Student: What is the target, and where does the binder sit?

Tutor: It is the septation regulator SpoVG from Eubacteriales. The binder, a nanobody, sits mainly on its strands and their connecting loops. Structures and binding effects alike are computed by a model, not measured.

Student: I have the sequences, each numbered sequentially rather than by an antibody scheme.

Target: MTITDIKIRKLIDEGKVRAVVSVTFDDSLVCHDIRVIAGEQREFIATPSRRTSDGTFIDIVHPINSAFRTFLEESVLKAYHEELDRRSQQQAPGE

Starting binder: QVQLVESGGGSVQAGGSLRLSCAASGYTYYIFAMGWFRQAPGKEREGVAALDLFMDETYYADSVKGRFTVSLDNAKNTVYLQMNSLKPEDTALYYCAAQDRNRGGGSSGRRYIYWGQGTQVTVSA

This is the structural model for those sequences.
């Protein structure tokens, strides 16, 4: 399974959530609402969840092994930082 | 190795208010949801209120809607339960609990795996 596109849908300047991201797999499947999270010691990602009627939350799209979790996380974080760099270059004085 | 520590329980008269706190410590990077459960003597444990730490989703049991509010202090990894308009039926041992996305993956992520020791709430008529 490969990642064929990553779109940074929204950048958020404050709080734990820093970005909302869409990821396309194999040019065939998109997962919306993946979020970049600013943890105390490192950044990580959160995958979409939904509420159940008994007060639990279920991941609706998520990695099922650590290797793919690491691959997805690193890919999304790389894309996030590239977007931050691109926007800072566009906002720099004397462009 | 996540530890959950509740505080704020006590005794109040009906119509009173209490605020419970639950501080999470240890290896918390994969905790994605926290909530409050309660158990009265002779009854099954029930969910009271919960929130997803990163998605804008909350849960409230019907019996507490409009009276209880769950909230998060991101800076302190602390979840609160504000309990207003308390009734004698709210008397129970209240537990903080957390879901860990990394342990168990998919369908296993539905379970609350970390539990506090509980804090007693007693509401007098």
């Amino acid at each position: 399974m490969t990642i064929t596109d990553i779109k940074i849908r929204k950048l958020i300047d404050e709080g734990k959530v820093r970005a909302v991201v869409s990821v396309t797999f194999d040019d065939s499947l998109v997962c919306h609402d993946i979020r970049v999270i600013a943890g105390e010691q490192r950044e990580f990602i959160a995958t979409p969840s939904r509420r159940t009627s008994d007060g639990t939350f279920i991941d609706i799209v998520h990695p099922i092994n650590s290797a793919f979790r690491t691959f997805l996380e690193e890919s999304v974080l790389k894309a996030y930082h590239e977007e931050l760099d691109r926007r800072s270059q566009q906002q720099a004085p004397g462009e | 190795q996540v530890q959950l520590v509740e505080s704020g329980g006590g005794s109040v008269q009906a119509g009173g208010s209490l605020r419970l706190s639950c501080a999470a410590s240890g290896y918390t990077y994969y905790i994605f949801a926290m909530g409050w459960f309660r158990q009265a003597p002779g009854k099954e444990r029930e969910g009271v209120a919960a929130l997803d730490l990163f998605m804008d989703e909350t849960y409230y049991a019907d019996s507490v809607k409009g009276r209880f509010t769950v909230s998060l202090d991101n800076a302190k990894n602390t979840v609160y339960l504000q309990m207003n308009s308390l009734k004698p039926e709210d008397t129970a041992l209240y537990y903080c609990a957390a879901q860990d996305r990394n342990r168990g993956g998919g369908s296993s992520g539905r379970r609350y795996i970390y539990w506090g020791q509980g804090t007693q709430v007693t509401v007098s008529a």

Is the first trial, p.Tyr30Lys + p.Met55Tyr, beneficial, detrimental or neutral?

Tutor: Beneficial, as predicted, so both substitutions carry forward. Position 30 in CDR1 makes no stable contact either way. In CDR2, Met55 rests against target Arg35, Ala46 and Pro48. Tyr55 packs more widely and hydrogen-bonds to the target backbone at Asp33 and Ala46. That suggests tyrosine helps, though the pair is not separated.

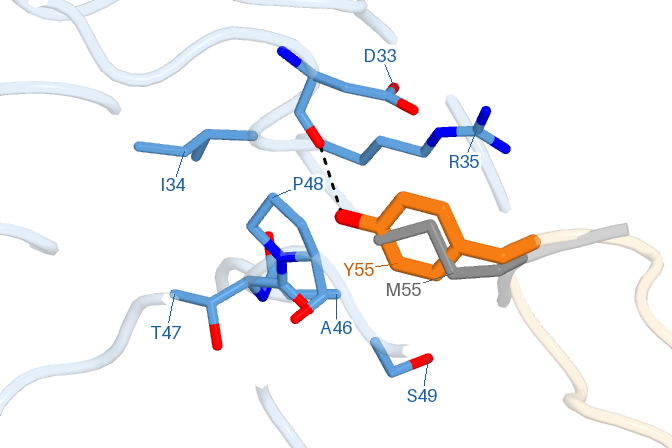
p.Met55Tyr near target Asp33, Arg35 and Ala46, with the old side chain gray, the new orange and target residues blue. Dashes in these pictures mark polar contacts in a single prediction; a bond that most other predictions lack is treated as absent in the text.

Student: Does p.Glu57Tyr + p.Arg101Trp make the binder less effective?

Tutor: Yes, far less by prediction, with no reliable pose. Glu57 in CDR2 normally bonds to the backbone of target Arg51, and Arg101 in CDR3 forms a salt bridge with target Glu73. Either bulky, uncharged replacement could be responsible.

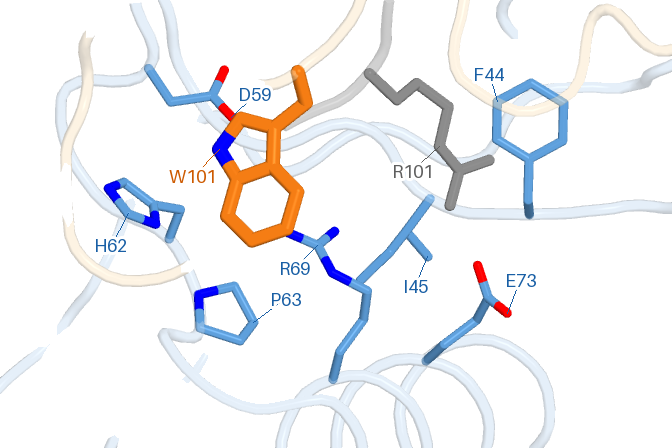
p.Arg101Trp near target Phe44, Arg69 and Glu73.

Student: Is p.Phe54Leu predicted to be the better binder?

Tutor: No, far worse, and it cannot be placed confidently. Phe54 in CDR2 covers a hydrophobic patch of target Ile37, Phe44 and Ala46. Leucine is hydrophobic too, but probably lacks the size and flat face to fill it.

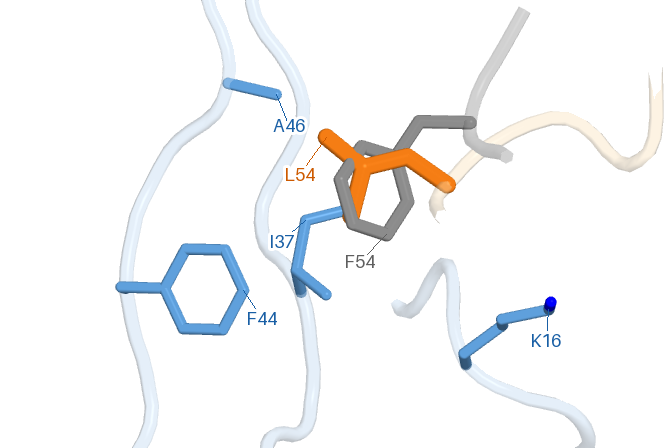
p.Phe54Leu near target Ile37, Phe44 and Ala46.

Student: If we swap in p.Tyr29Asp, does the binder hold on differently?

Tutor: Yes, its predicted hold is far better, and this becomes the best design so far. Tyr29 in CDR1 only leans on target Phe44. Asp29 keeps that contact, adds Gly39 and Glu40, and hydrogen-bonds to the backbone of Glu40 and Gln41. A short carboxylate plausibly suits this target loop by accepting bonds from its amides.

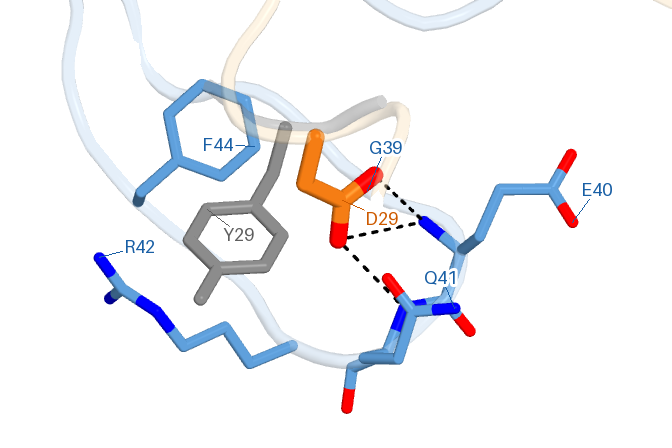
p.Tyr29Asp near target Glu40, Gln41 and Phe44.

Student: Which label fits p.Ala33Phe + p.Thr58Gln?

Tutor: Strongly detrimental in the prediction, leaving no dependable pose. Ala33 in CDR1 sits against target Phe57, where a ring might not fit. Thr58 in CDR2 makes a backbone hydrogen bond to target Arg51. Their effects cannot be separated.

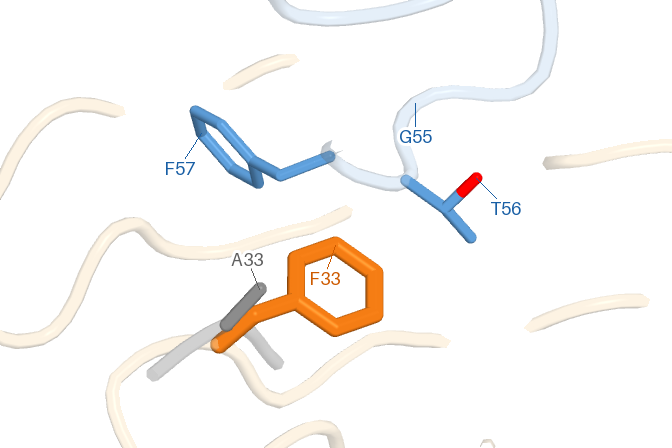
p.Ala33Phe near target Thr56 and Phe57.

Student: Does p.Tyr55Ser + p.Asn102His weaken the binder?

Tutor: Yes, greatly, the model predicts. Ser55 only grazes target Arg35, losing tyrosine's broad packing and hydrogen bonds. Asn102 in CDR3 bonds through the backbone to target Asp59 and Arg69, whereas histidine just brushes Arg69. Both losses may count.

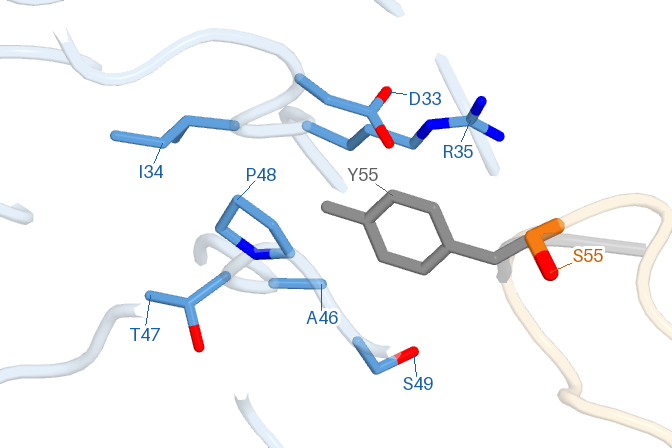
p.Tyr55Ser near target Asp33, Arg35 and Pro48.

Student: Is p.Arg103Leu expected to bind better?

Tutor: No, predicted worse. Arg103 in CDR3 hardly reaches target Arg69, while leucine packs against it and gains a backbone hydrogen bond. However, the binder's Asn102 lets go of target Asp59 and His62, so the local gain may cost the loop better contacts.

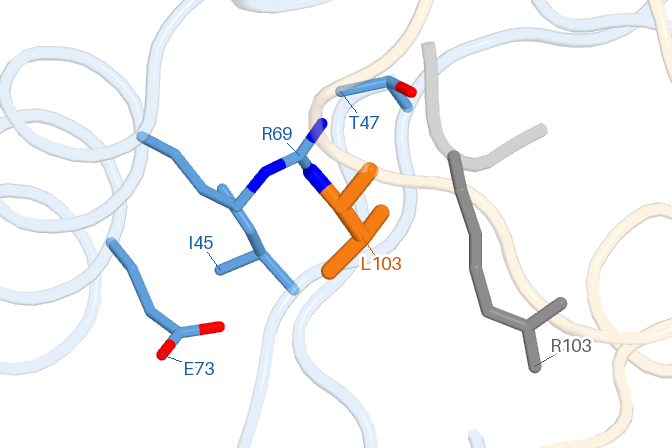
p.Arg103Leu near target Arg69 and Glu73, with the old binder overlaid on the new pose.

Student: With p.Gly104Asp + p.Arg110Lys, does the hold change?

Tutor: Yes, the modelled hold weakens. In CDR3, Gly104 skims target His62 and Ile64, while Asp104 gains a salt bridge with Arg69. Lys110, though, only packs against target Ile58, losing arginine's salt bridge to Asp59 and bond to the Phe57 backbone. Keeping the charge may not replace arginine's forked tip, although Asp104 could also be at fault.

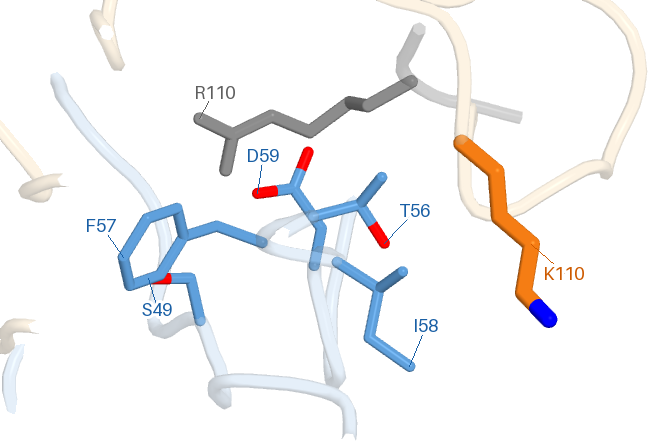
p.Arg110Lys near target Phe57, Ile58 and Asp59.

Student: Beneficial, detrimental or neutral for p.Gly106Ser?

Tutor: Predicted neutral, so it is not kept. Gly106 in CDR3 has no lasting contact, and serine lightly touches target His62 and Ile64. Its neighbors gain backbone hydrogen bonds, but the binder's Asp29 and Gln99 lose some packing, perhaps cancelling the gain.

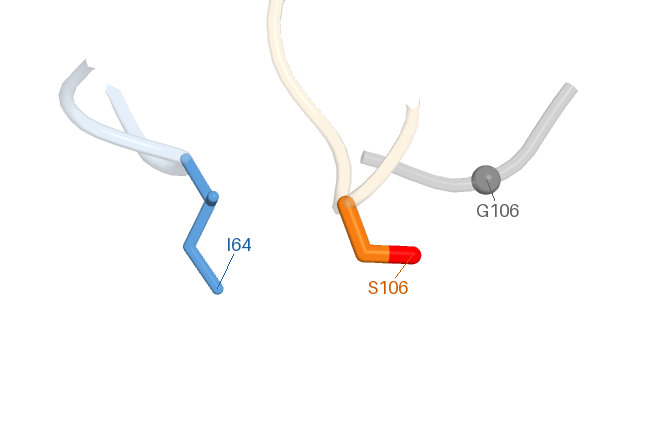
p.Gly106Ser near target Ile64, with the old binder overlaid on the new pose.

Student: Is the binder less effective with p.Thr58Pro + p.Tyr59Phe?

Tutor: Yes, it is predicted to be. Proline, which has no amide hydrogen, loses Thr58's backbone bond to target Arg51. Phe59, also in CDR2, keeps tyrosine's contacts with target Asp54 and Gly55 but trades Arg51 for Ser53. Either loosened link to Arg51 could matter.

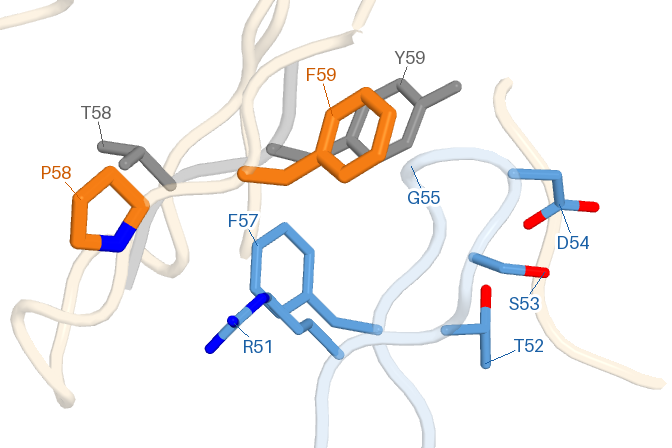
p.Thr58Pro + p.Tyr59Phe near target Arg51, Asp54 and Gly55.

Student: Is p.Leu51Phe + p.Asp52Leu the better binder in the prediction?

Tutor: No, much worse. In CDR2, position 51 scarcely meets target Phe57 either way. Leu52 still packs against Phe57 but cannot make aspartate's hydrogen bond to target Ser49. That is a plausible cause, though the larger Phe51 may contribute.

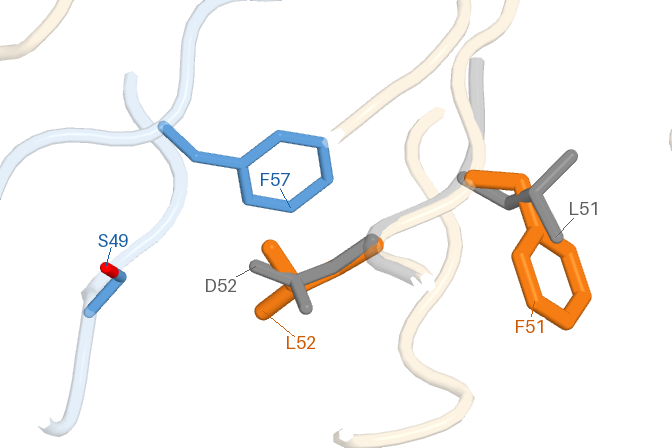
p.Leu51Phe + p.Asp52Leu near target Ser49 and Phe57.

Student: If we swap in p.Tyr55Gln, is the hold any different?

Tutor: Yes, far weaker as modelled. Glutamine hydrogen-bonds to target Arg35 and the Thr47 backbone, but gives up tyrosine's contacts with Asp33, Ala46 and Pro48. This lone substitution suggests that polarity is not enough here without the ring's broad coverage.

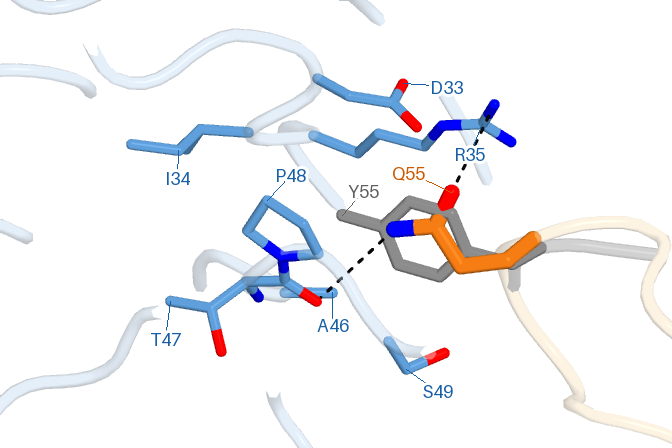
p.Tyr55Gln near target Arg35, Thr47 and Pro48.

Student: How would you label p.Ser107Pro?

Tutor: Detrimental, by prediction. Ser107 in CDR3 has no consistent contact, and proline only grazes target Asp59. Meanwhile the binder's Asn102 loses Asp59, and its Arg101 stops packing against target Arg69. Proline's rigidity may reshape the loop.

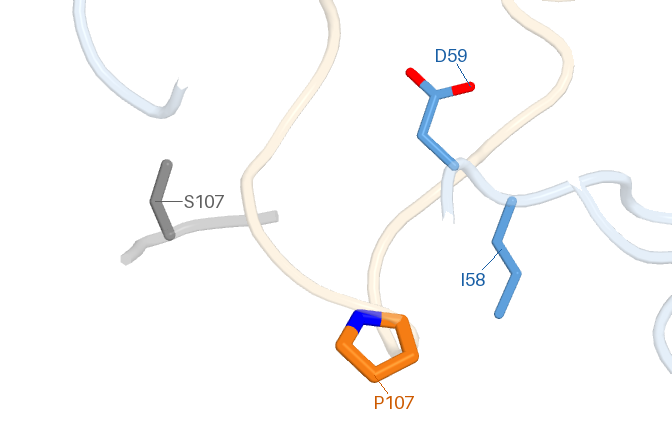
p.Ser107Pro near target Ile58 and Asp59, with the old binder overlaid on the new pose.

Student: Does p.Tyr27Phe + p.Arg110Tyr reduce the binder's effectiveness?

Tutor: Yes, predicted binding falls. Tyr27 in CDR1 rests on target Gln41, which phenylalanine hardly touches. Tyr110 lies against target Ile58 and Asp59 without arginine's salt bridge or hydrogen bond. As with lysine, that loss may matter, but again a second substitution clouds the picture.

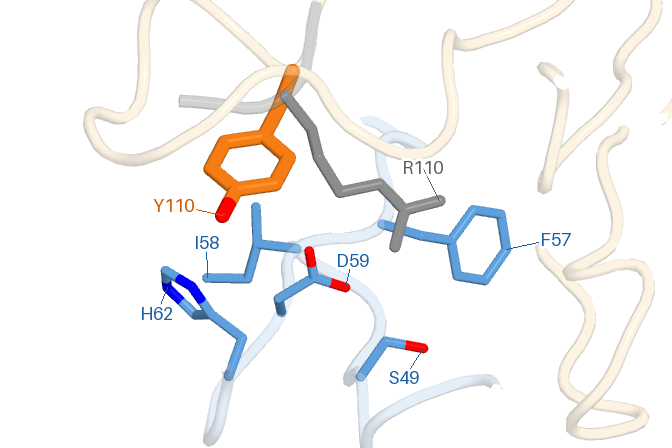
p.Arg110Tyr near target Phe57, Ile58 and Asp59.

Student: Is p.Tyr59Arg predicted to bind better?

Tutor: No, far worse, and no trustworthy pose emerges. Tyr59 lies against target Arg51, Asp54 and Gly55. Arginine might seem to suit Asp54, but losing the ring and adding positive charge near Arg51 could both hurt.

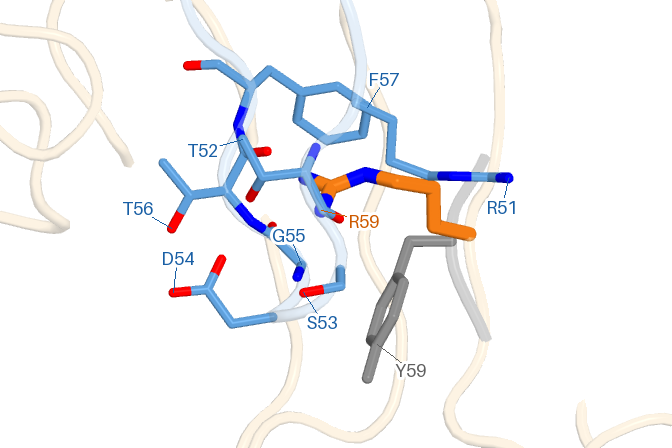
p.Tyr59Arg near target Arg51, Asp54 and Gly55, with the variant overlaid on the earlier pose.

Student: Does swapping in p.Phe54Tyr + p.Arg103Ser alter the hold?

Tutor: Yes, the computed hold is weaker. Tyr54 keeps phenylalanine's contacts with target Arg35, Ile37, Phe44 and Ala46, while Ser103 loses only a faint touch on Arg69. These contacts do not explain the drop, though elsewhere the binder's Phe32 shifts from target Phe44 and Ala46 to Phe57.

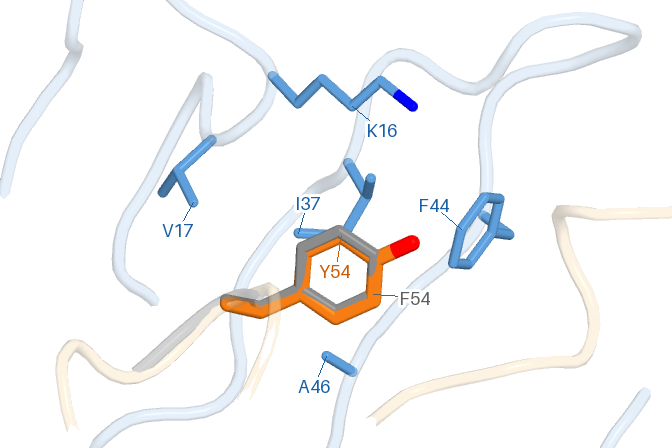
p.Phe54Tyr near target Ile37, Phe44 and Ala46.

Student: And is p.Asp29Tyr + p.Thr58Ile beneficial, detrimental or neutral?

Tutor: Predicted to be strongly detrimental. Ile58 preserves the backbone bond to target Arg51, but Tyr29 touches only target Phe44 and forfeits the bonds to Glu40 and Gln41. This mirrors the earlier gain from aspartate, so position 29 is the likelier cause.

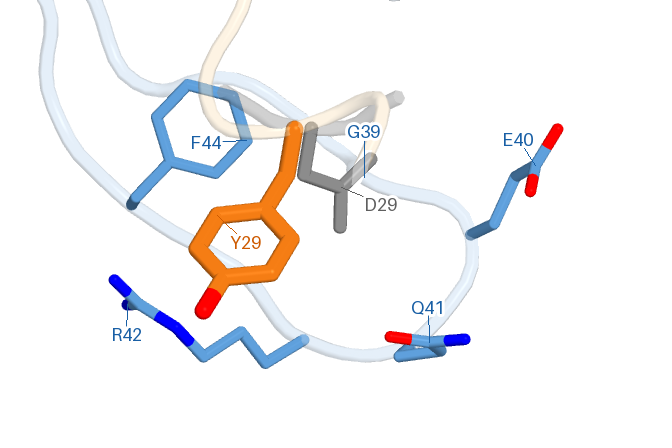
p.Asp29Tyr near target Glu40, Gln41 and Phe44.

Student: Which design is best overall?

Tutor: The one carrying p.Tyr29Asp + p.Tyr30Lys + p.Met55Tyr. It is predicted to bind far better than the start, with moderate confidence in its interface.

Final binder: QVQLVESGGGSVQAGGSLRLSCAASGYTDKIFAMGWFRQAPGKEREGVAALDLFYDETYYADSVKGRFTVSLDNAKNTVYLQMNSLKPEDTALYYCAAQDRNRGGGSSGRRYIYWGQGTQVTVSA

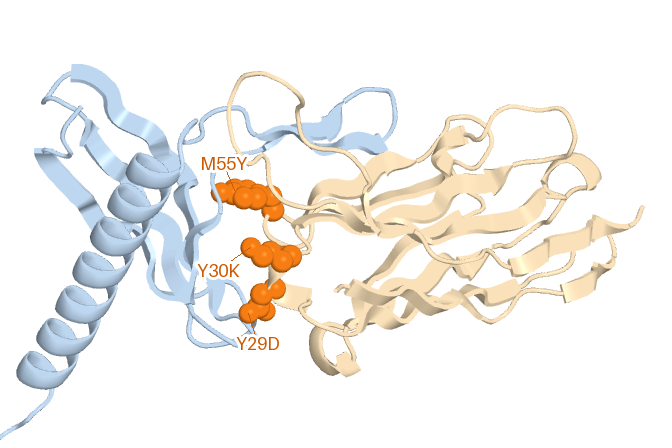
The final complex, with the target pale blue, the binder pale orange and the changed side chains as orange spheres.

Student: So what does this target want from a binder?

Tutor: The predictions favor a short hydrogen-bond acceptor, Asp29, against the target's Glu40 and Gln41 backbone. They also favor aromatic rings in CDR2: Phe54 on target Ile37, Phe44 and Ala46, Tyr55 spanning Asp33, Arg35 and Ala46 to Pro48, and Tyr59 beside Arg51 and Gly55.

With less certainty, since the evidence comes from paired substitutions, they favor a small Ala33 against target Phe57, a polar Asp52 for target Ser49, and Asn102 and Arg110 holding target Asp59.

They disfavor giving up the rings at binder positions 54, 55 and 59, and proline at 107. New CDR3 contacts bring no predicted gain in these trials, where they come at the expense of existing ones.